Tuning a nanobody against phosphoribosylglycinamide formyltransferase

The target was phosphoribosylglycinamide formyltransferase, an enzyme of purine biosynthesis. Its site combined loops and helices, with a mix of charged, polar and nonpolar side chains. All structures and binding outcomes here came from computation, and none was measured.

Target sequence: MERQVIGVLVSGSGSNLQALLDAGLPVSAVAANLEGVPALERAARAGVAHAAFPLDAHVDRAARDLAMADWLVAQGVTLVVCAGYMHLLTPAFLDRFPGRVVNVHPALLPSFPGAHAVADALAAGVAQTGATVHLVDAGVDTGPVIRQEPVPVLPGDTPETLHARIRAVEQRLLPQVVKELVGA

Starting nanobody: QVQLQESGGGLVQAGGSLRLSCAASGRSISLFLMGWYRQAPGKERELVATISDEGDTSYADSVRGRFTIARDNAKNTVYLQMNSLNPEDTAVYYCNARNMFFDDPENPYYWGQGTQVTVSS

Folding the sequences together gives this model.
């Protein structure tokens, strides 16, 4: 089996990126949509190639996505993992990695898609939510589910406490799925 | 939608310390990436420090080990503790909140009006 090379997309803390690195996965590139995010600090400490692609440095979102995809291709990336990446990917990006983009989402998809999944689950009063690892298509969290795990919603949860509980599951689940996808 | 107000700037002698505060209103900052930038006269605005919703931090090399960013979500406030100040730290310091929601490409950043820090030699 051909060796897979992982590129990771990040927007903030990089805790899921760190989980991938700690699992010994072959992460060769980390791209962020914002400069100065702590996730890029994690990439630097691990000796992994990293770059920022802020929207305001490009003529539009498609141009930003193309530059990011081209950079990842130049790094030899064959599988893209969105690990806390908070933006939809345009066809300019997705067409460079057809069927090869994976995301982790803090809900039991198809329930609570989109940017407010944790707050929406709390507002709905559900007894459980979860984490979902799925393939990315052009829609908002609509690609095929690869794996899910439920997470309880506890009395007195805030968005912060619930998100932290979901995050702990993501950090275990995402490396497991990515290991399977790359044959490790 | 988010309004940011910096305070705590002033004049300080080299080697001294200051603590900047950034009070947010309009929305909770608990799920935002928060940061401090600075702009010295005749220079471009530069990133100083960031802190994620999870509490992870990043610092510019020029301030690493001297500055500490912290957040207090209960007070909807972010702080910058600045120690061992030198004249090169003289600048207007701006608080920043980064909009992570994909639906708002026109306003990815919220900025305060800034607070002056002046370090005398």
């Amino acid at each position: 089996m051909e060796r897979q090379v992982i590129g990771v997309l990040v927007s903030g803390s990089g805790s899921n990126l760190q989980a991938l690195l700690d699992a010994g996965l072959p992460v060769s590139a980390v791209a962020a949509n914002l400069e100065g995010v702590p996730a890029l600090e994690r990439a630097a400490r691990a000796g992994v190639a990293h770059a920022a692609f802020p929207l305001d440095a490009h003529v539009d979102r498609a141009a930003r996505d193309l530059a990011m995809a081209d950079w990842l291709v130049a790094q030899g990336v064959t599988l893209v993992v969105c690990a806390g990446y908070m933006h939809l990917l345009t066809p300019a990006f997705l067409d460079r990695f057809p069927g090869r983009v994976v995301n982790v989402h803090p809900a039991l998809l198809p329930s609570f898609p989109g940017a407010h999944a944790v707050a929406d689950a709390l507002a709905a009063g559900v007894a459980q939510t979860g984490a979902t690892v799925h393939l990315v298509d052009a829609g908002v969290d609509t690609g095929p589910v690869i794996r899910q795990e439920p997470v309880p919603v506890l009395p007195g949860d805030t968005p912060e406490t619930l998100h932290a509980r979901i995050r702990a599951v993501e950090q275990r689940l995402l490396p497991q799925v990515v290991k399977e996808l790359v044959g490790a | 939608q988010v309004q940011l107000q910096e305070s705590g700037g002033g004049l300080v002698q080299a080697g001294g310390s200051l603590r900047l505060s950034c009070a947010a209103s309009g929305r909770s900052i608990s799920l935002f990436l928060m940061g401090w930038y600075r702009q010295a006269p005749g220079k471009e605005r530069e990133l100083v420090a960031t802190i994620s919703d999870e509490g992870d931090t990043s610092y510019a090399d020029s301030v690493r080990g001297r500055f500490t960013i912290a957040r207090d979500n209960a007070k909807n406030t972010v702080y910058l503790q600045m120690n061992s100040l030198n004249p090169e730290d003289t600048a207007v310091y701006y608080c920043n909140a980064r909009n992570m929601f994909f639906d708002d490409p026109e306003n990815p950043y919220y900025w305060g009006q800034g607070t002056q820090v002046t370090v005398s030699s």

Residues were numbered sequentially along each chain, without an antibody numbering scheme. At the start, the binder's CDR2 loop lay against target Ser13, Pro38, Arg42 and Arg167, while CDR3 reached Leu34, Leu55 and Ala115. Each design made one swap in the parent sequence, meaning the best so far.

The first design, Y109V in CDR3, was predicted to bind more tightly than the start. Tyrosine had only grazed target Leu34 and Asp56, and valine made no lasting contact. However, binder Phe101, Asp103 and Pro105 now rested against target His163, Leu88 and Arg61, respectively. Removing the bulky ring may have let the loop settle. Val109 entered the parent sequence.

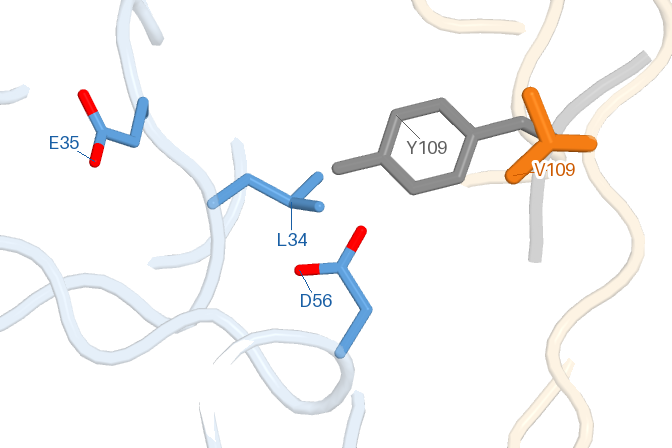
Y109V near target Leu34, Glu35 and Asp56, with the old side chain gray, the new one orange and target residues blue. The close-ups each come from a single predicted structure, whose polar contacts are dashed; the description keeps to bonds found in a majority of the models.

F101H, also in CDR3, gave a poorer predicted binder. Phenylalanine had lain against target Met86 and His163, whereas histidine kept only Met86, and binder Pro105 lost target Arg61. A smaller, more polar ring probably covered this patch less well.

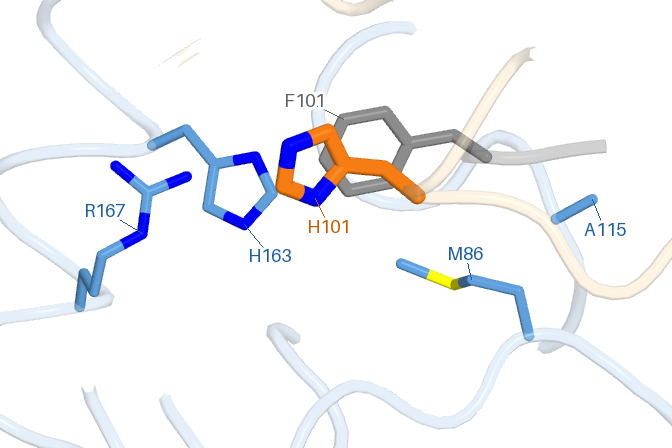
F101H with target Met86, Ala115, His163 and Arg167.

With D103V, the nanobody was predicted to bind more weakly. This CDR3 aspartate had formed a salt bridge with target Arg61, touched His87 and Leu88, and hydrogen-bonded to the Leu88 backbone. Valine still touched Leu88 and bonded to Arg61 through its own backbone, but that apparently could not replace the carboxylate's interactions.

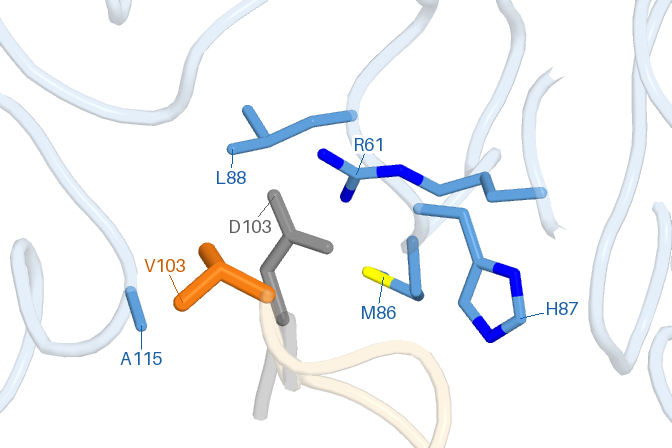
D103V with target Arg61, Met86, His87, Leu88 and Ala115.

The CDR3 swap R98E made a far poorer predicted binder. Both side chains leaned on target Leu34, so the local contacts did not explain the drop. Elsewhere, binder Ser30, Asp53 and Glu54 lost bonds to target Glu160, Arg167 and Ser15, respectively. A negative charge near target Glu35 may have disturbed the fit.

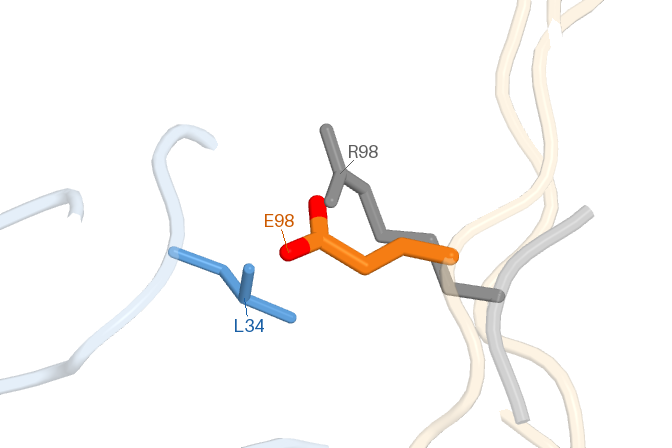
R98E beside target Leu34.

In CDR2, D56G was predicted to bind much more weakly. The binder's aspartate had nestled against target Ser13 and Pro38 and formed a salt bridge with Arg42. Glycine, with no side chain, merely brushed Pro38. Nearby, binder Ser52 lost its hydrogen bond to target Ser13, suggesting that the aspartate also steadied its neighbours.

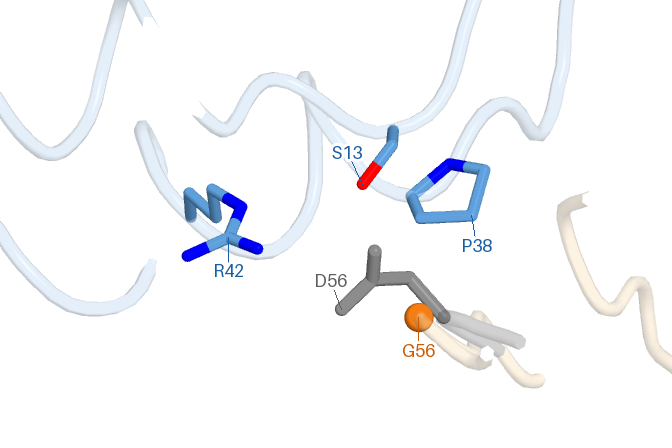
D56G with target Ser13, Pro38 and Arg42.

S30N in CDR1 yielded a poorer predicted binder. The serine hydroxyl had hydrogen-bonded to target Glu160. Asparagine can also donate hydrogen bonds, yet it held no stable contact, and the salt bridge from binder Asp53 to target Arg167 disappeared. Side-chain size and geometry seemed to matter here.

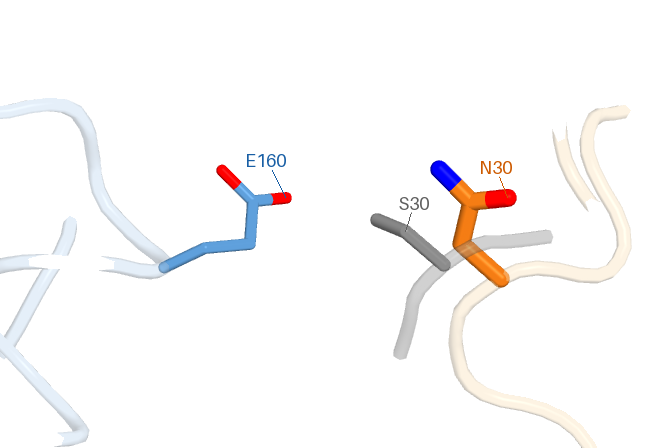
S30N beside target Glu160.

The design carrying N107R was predicted to bind more weakly than its parent. Neither asparagine nor arginine at this CDR3 position touched the target consistently, so the contacts left the result unexplained.

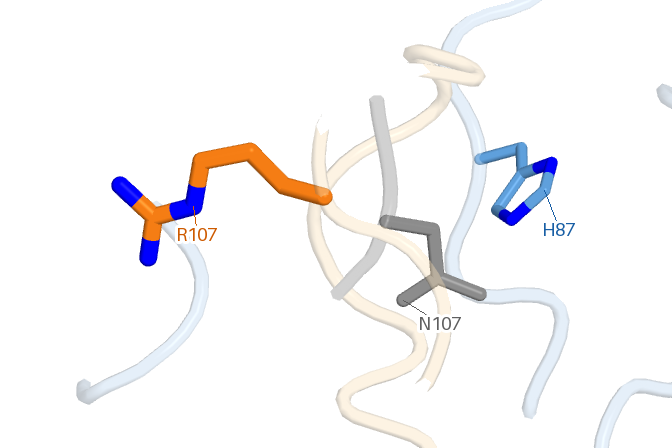
N107R with target His87.

P105T, in the same loop, was a much poorer predicted binder. Proline had rested against target Arg61, while threonine only skimmed Leu55. Binder Asp103 also lost its packing against target Leu88. Proline restricts backbone rotation, so it may have held CDR3 in a shape suited to the site.

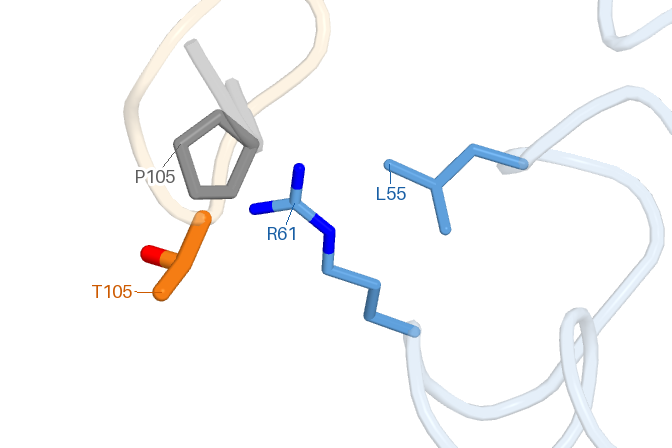
P105T with target Leu55 and Arg61.

Back in CDR1, S30K was predicted to bind far more weakly. Lysine replaced serine's hydrogen bond to target Glu160 with a salt bridge, but the nanobody shifted on the target, and binder Asp53 again lost target Arg167. Together with S30N, this suggested that longer side chains fitted poorly here, even with a complementary charge.

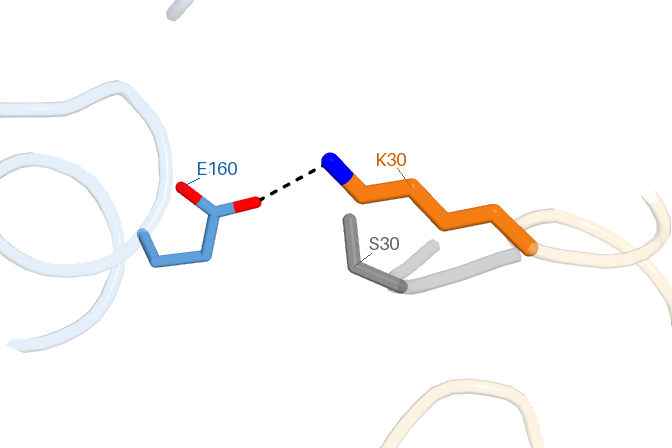
S30K beside target Glu160.

D56N in CDR2 produced a far poorer predicted binder. No reliable binding arrangement emerged, so its contacts could not be read. Asparagine has nearly the shape of aspartate but lacks the charge that had paired with target Arg42. Since glycine had also fared badly, that charge was probably important.

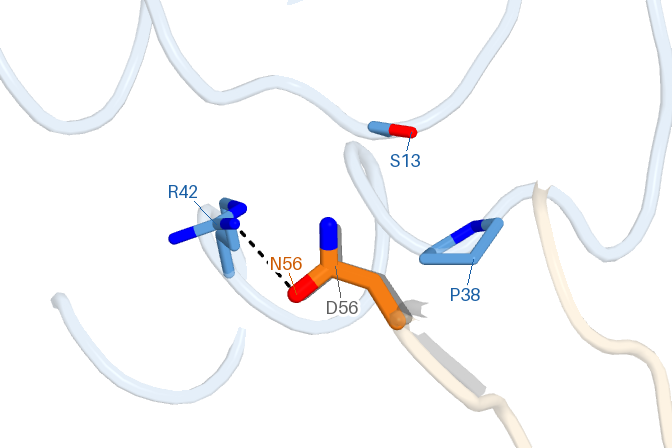
D56N with target Ser13, Pro38 and Arg42.

The CDR1 swap L33V was predicted to bind much more weakly. Leucine had lightly touched target Ser11, Leu34, Val37 and Pro38, and valine made similarly faint contact with Ser11, Gly12 and Val37. Yet all three CDR3 contacts gained with Y109V vanished. The longer leucine may have supported that loop's placement.

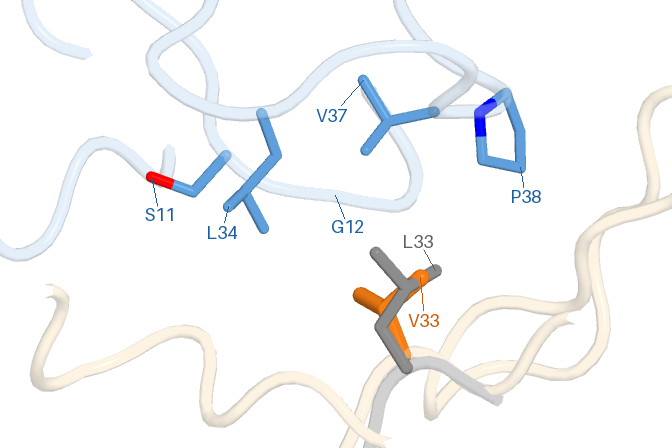
L33V with target Ser11, Gly12, Leu34, Val37 and Pro38.

A far poorer predicted binder came from D103P in CDR3. Proline kept contact with target Leu88 but gave up aspartate's salt bridge to Arg61 and its hydrogen bond, while binder Phe101 lost target His163. Like valine, proline lacked the carboxylate, and its ring may also have distorted the loop.

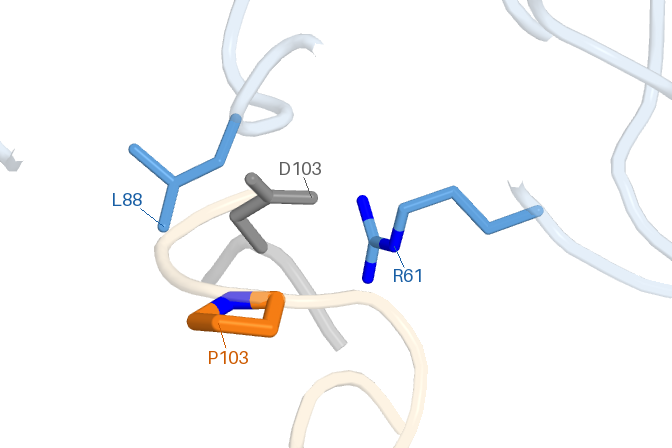
D103P with target Arg61 and Leu88, the old binder laid onto the new pose.

M100R in CDR3 gave a better predicted binder. Methionine had sat against target Gly12, whereas the arginine residue hydrogen-bonded to target His87 through its own backbone, and binder Asp103 stopped packing against target Leu88. No salt bridge from the new side chain appeared, so the gain may have come from a reseated loop. Arg100 joined Val109 in the parent sequence.

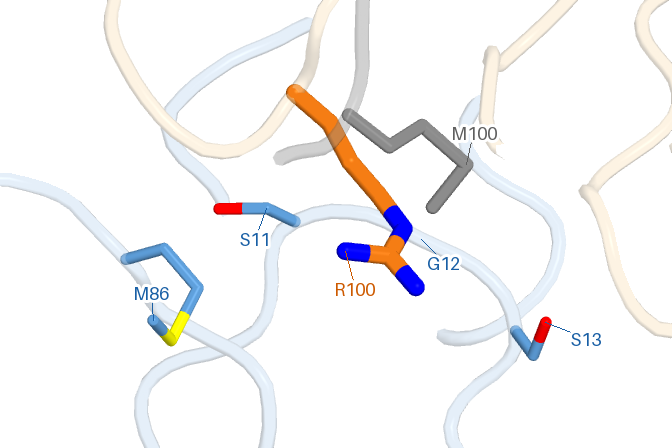
M100R with target Ser11, Gly12, Ser13 and Met86.

Against this new parent, D53K in CDR2 was predicted to bind far more weakly. Aspartate had hydrogen-bonded to target Ser13 and formed a salt bridge with Arg167. With lysine, no dependable placement on the target was found. A positive charge facing Arg167 would plausibly turn attraction into repulsion.

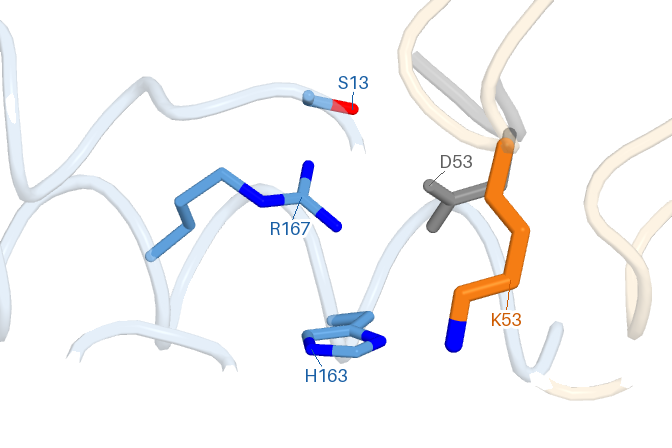
D53K with target Ser13, His163 and Arg167, the variant laid onto the earlier design's pose.

D104S in CDR3 left predicted binding essentially unchanged. Aspartate had only brushed target Arg61, and serine made no persistent contact. Unlike its neighbour Asp103, this acid seemed to contribute little. The swap was not carried forward.

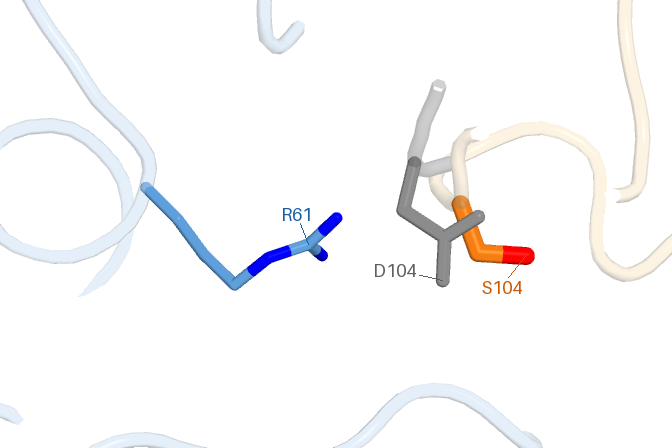
D104S beside target Arg61.

The best design overall was Y109V/M100R, a far better predicted binder than the start, with a confidently modelled interface.

Final nanobody: QVQLQESGGGLVQAGGSLRLSCAASGRSISLFLMGWYRQAPGKERELVATISDEGDTSYADSVRGRFTIARDNAKNTVYLQMNSLNPEDTAVYYCNARNRFFDDPENPVYWGQGTQVTVSS

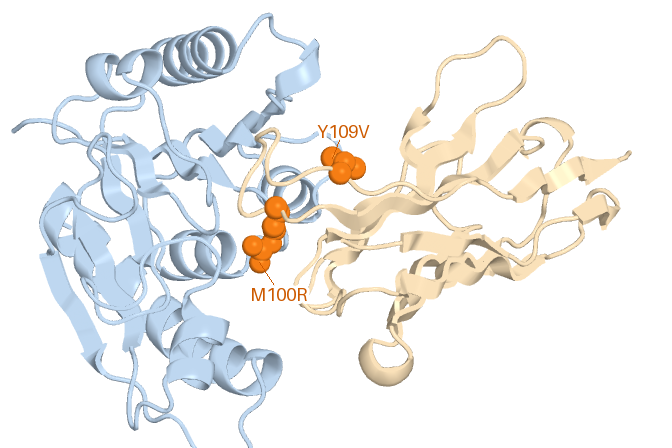
The final complex, with the target pale blue, the binder pale orange and the side chains changed by Y109V/M100R as orange spheres.

For this target, the predictions favored acidic binder residues facing its arginines. In the final model, binder Asp53 and Glu54 paired with target Arg167, and binder Asp56 with target Arg42. Binder Asp103 formed a salt bridge with target Arg64 and a backbone hydrogen bond to Arg61. Binder Thr50, Ser52 and Ser58 added hydrogen bonds to target Gly36, Ser13 and Glu41, though these positions and Glu54 were never varied.

Elsewhere on the binder, the predictions favored a small serine at 30 facing target Glu160, phenylalanine at 101 against target Met86, and arginine at 98 and 100. Leucine at 33, proline at 105 and valine at 109 probably helped by positioning CDR3, while 104 tolerated serine. The changes to avoid were removing the acid at 53, 56 or 103, reversing the charge at 98, enlarging 30, shortening 33, replacing Phe101 with histidine or Pro105 with threonine, and placing arginine at 107.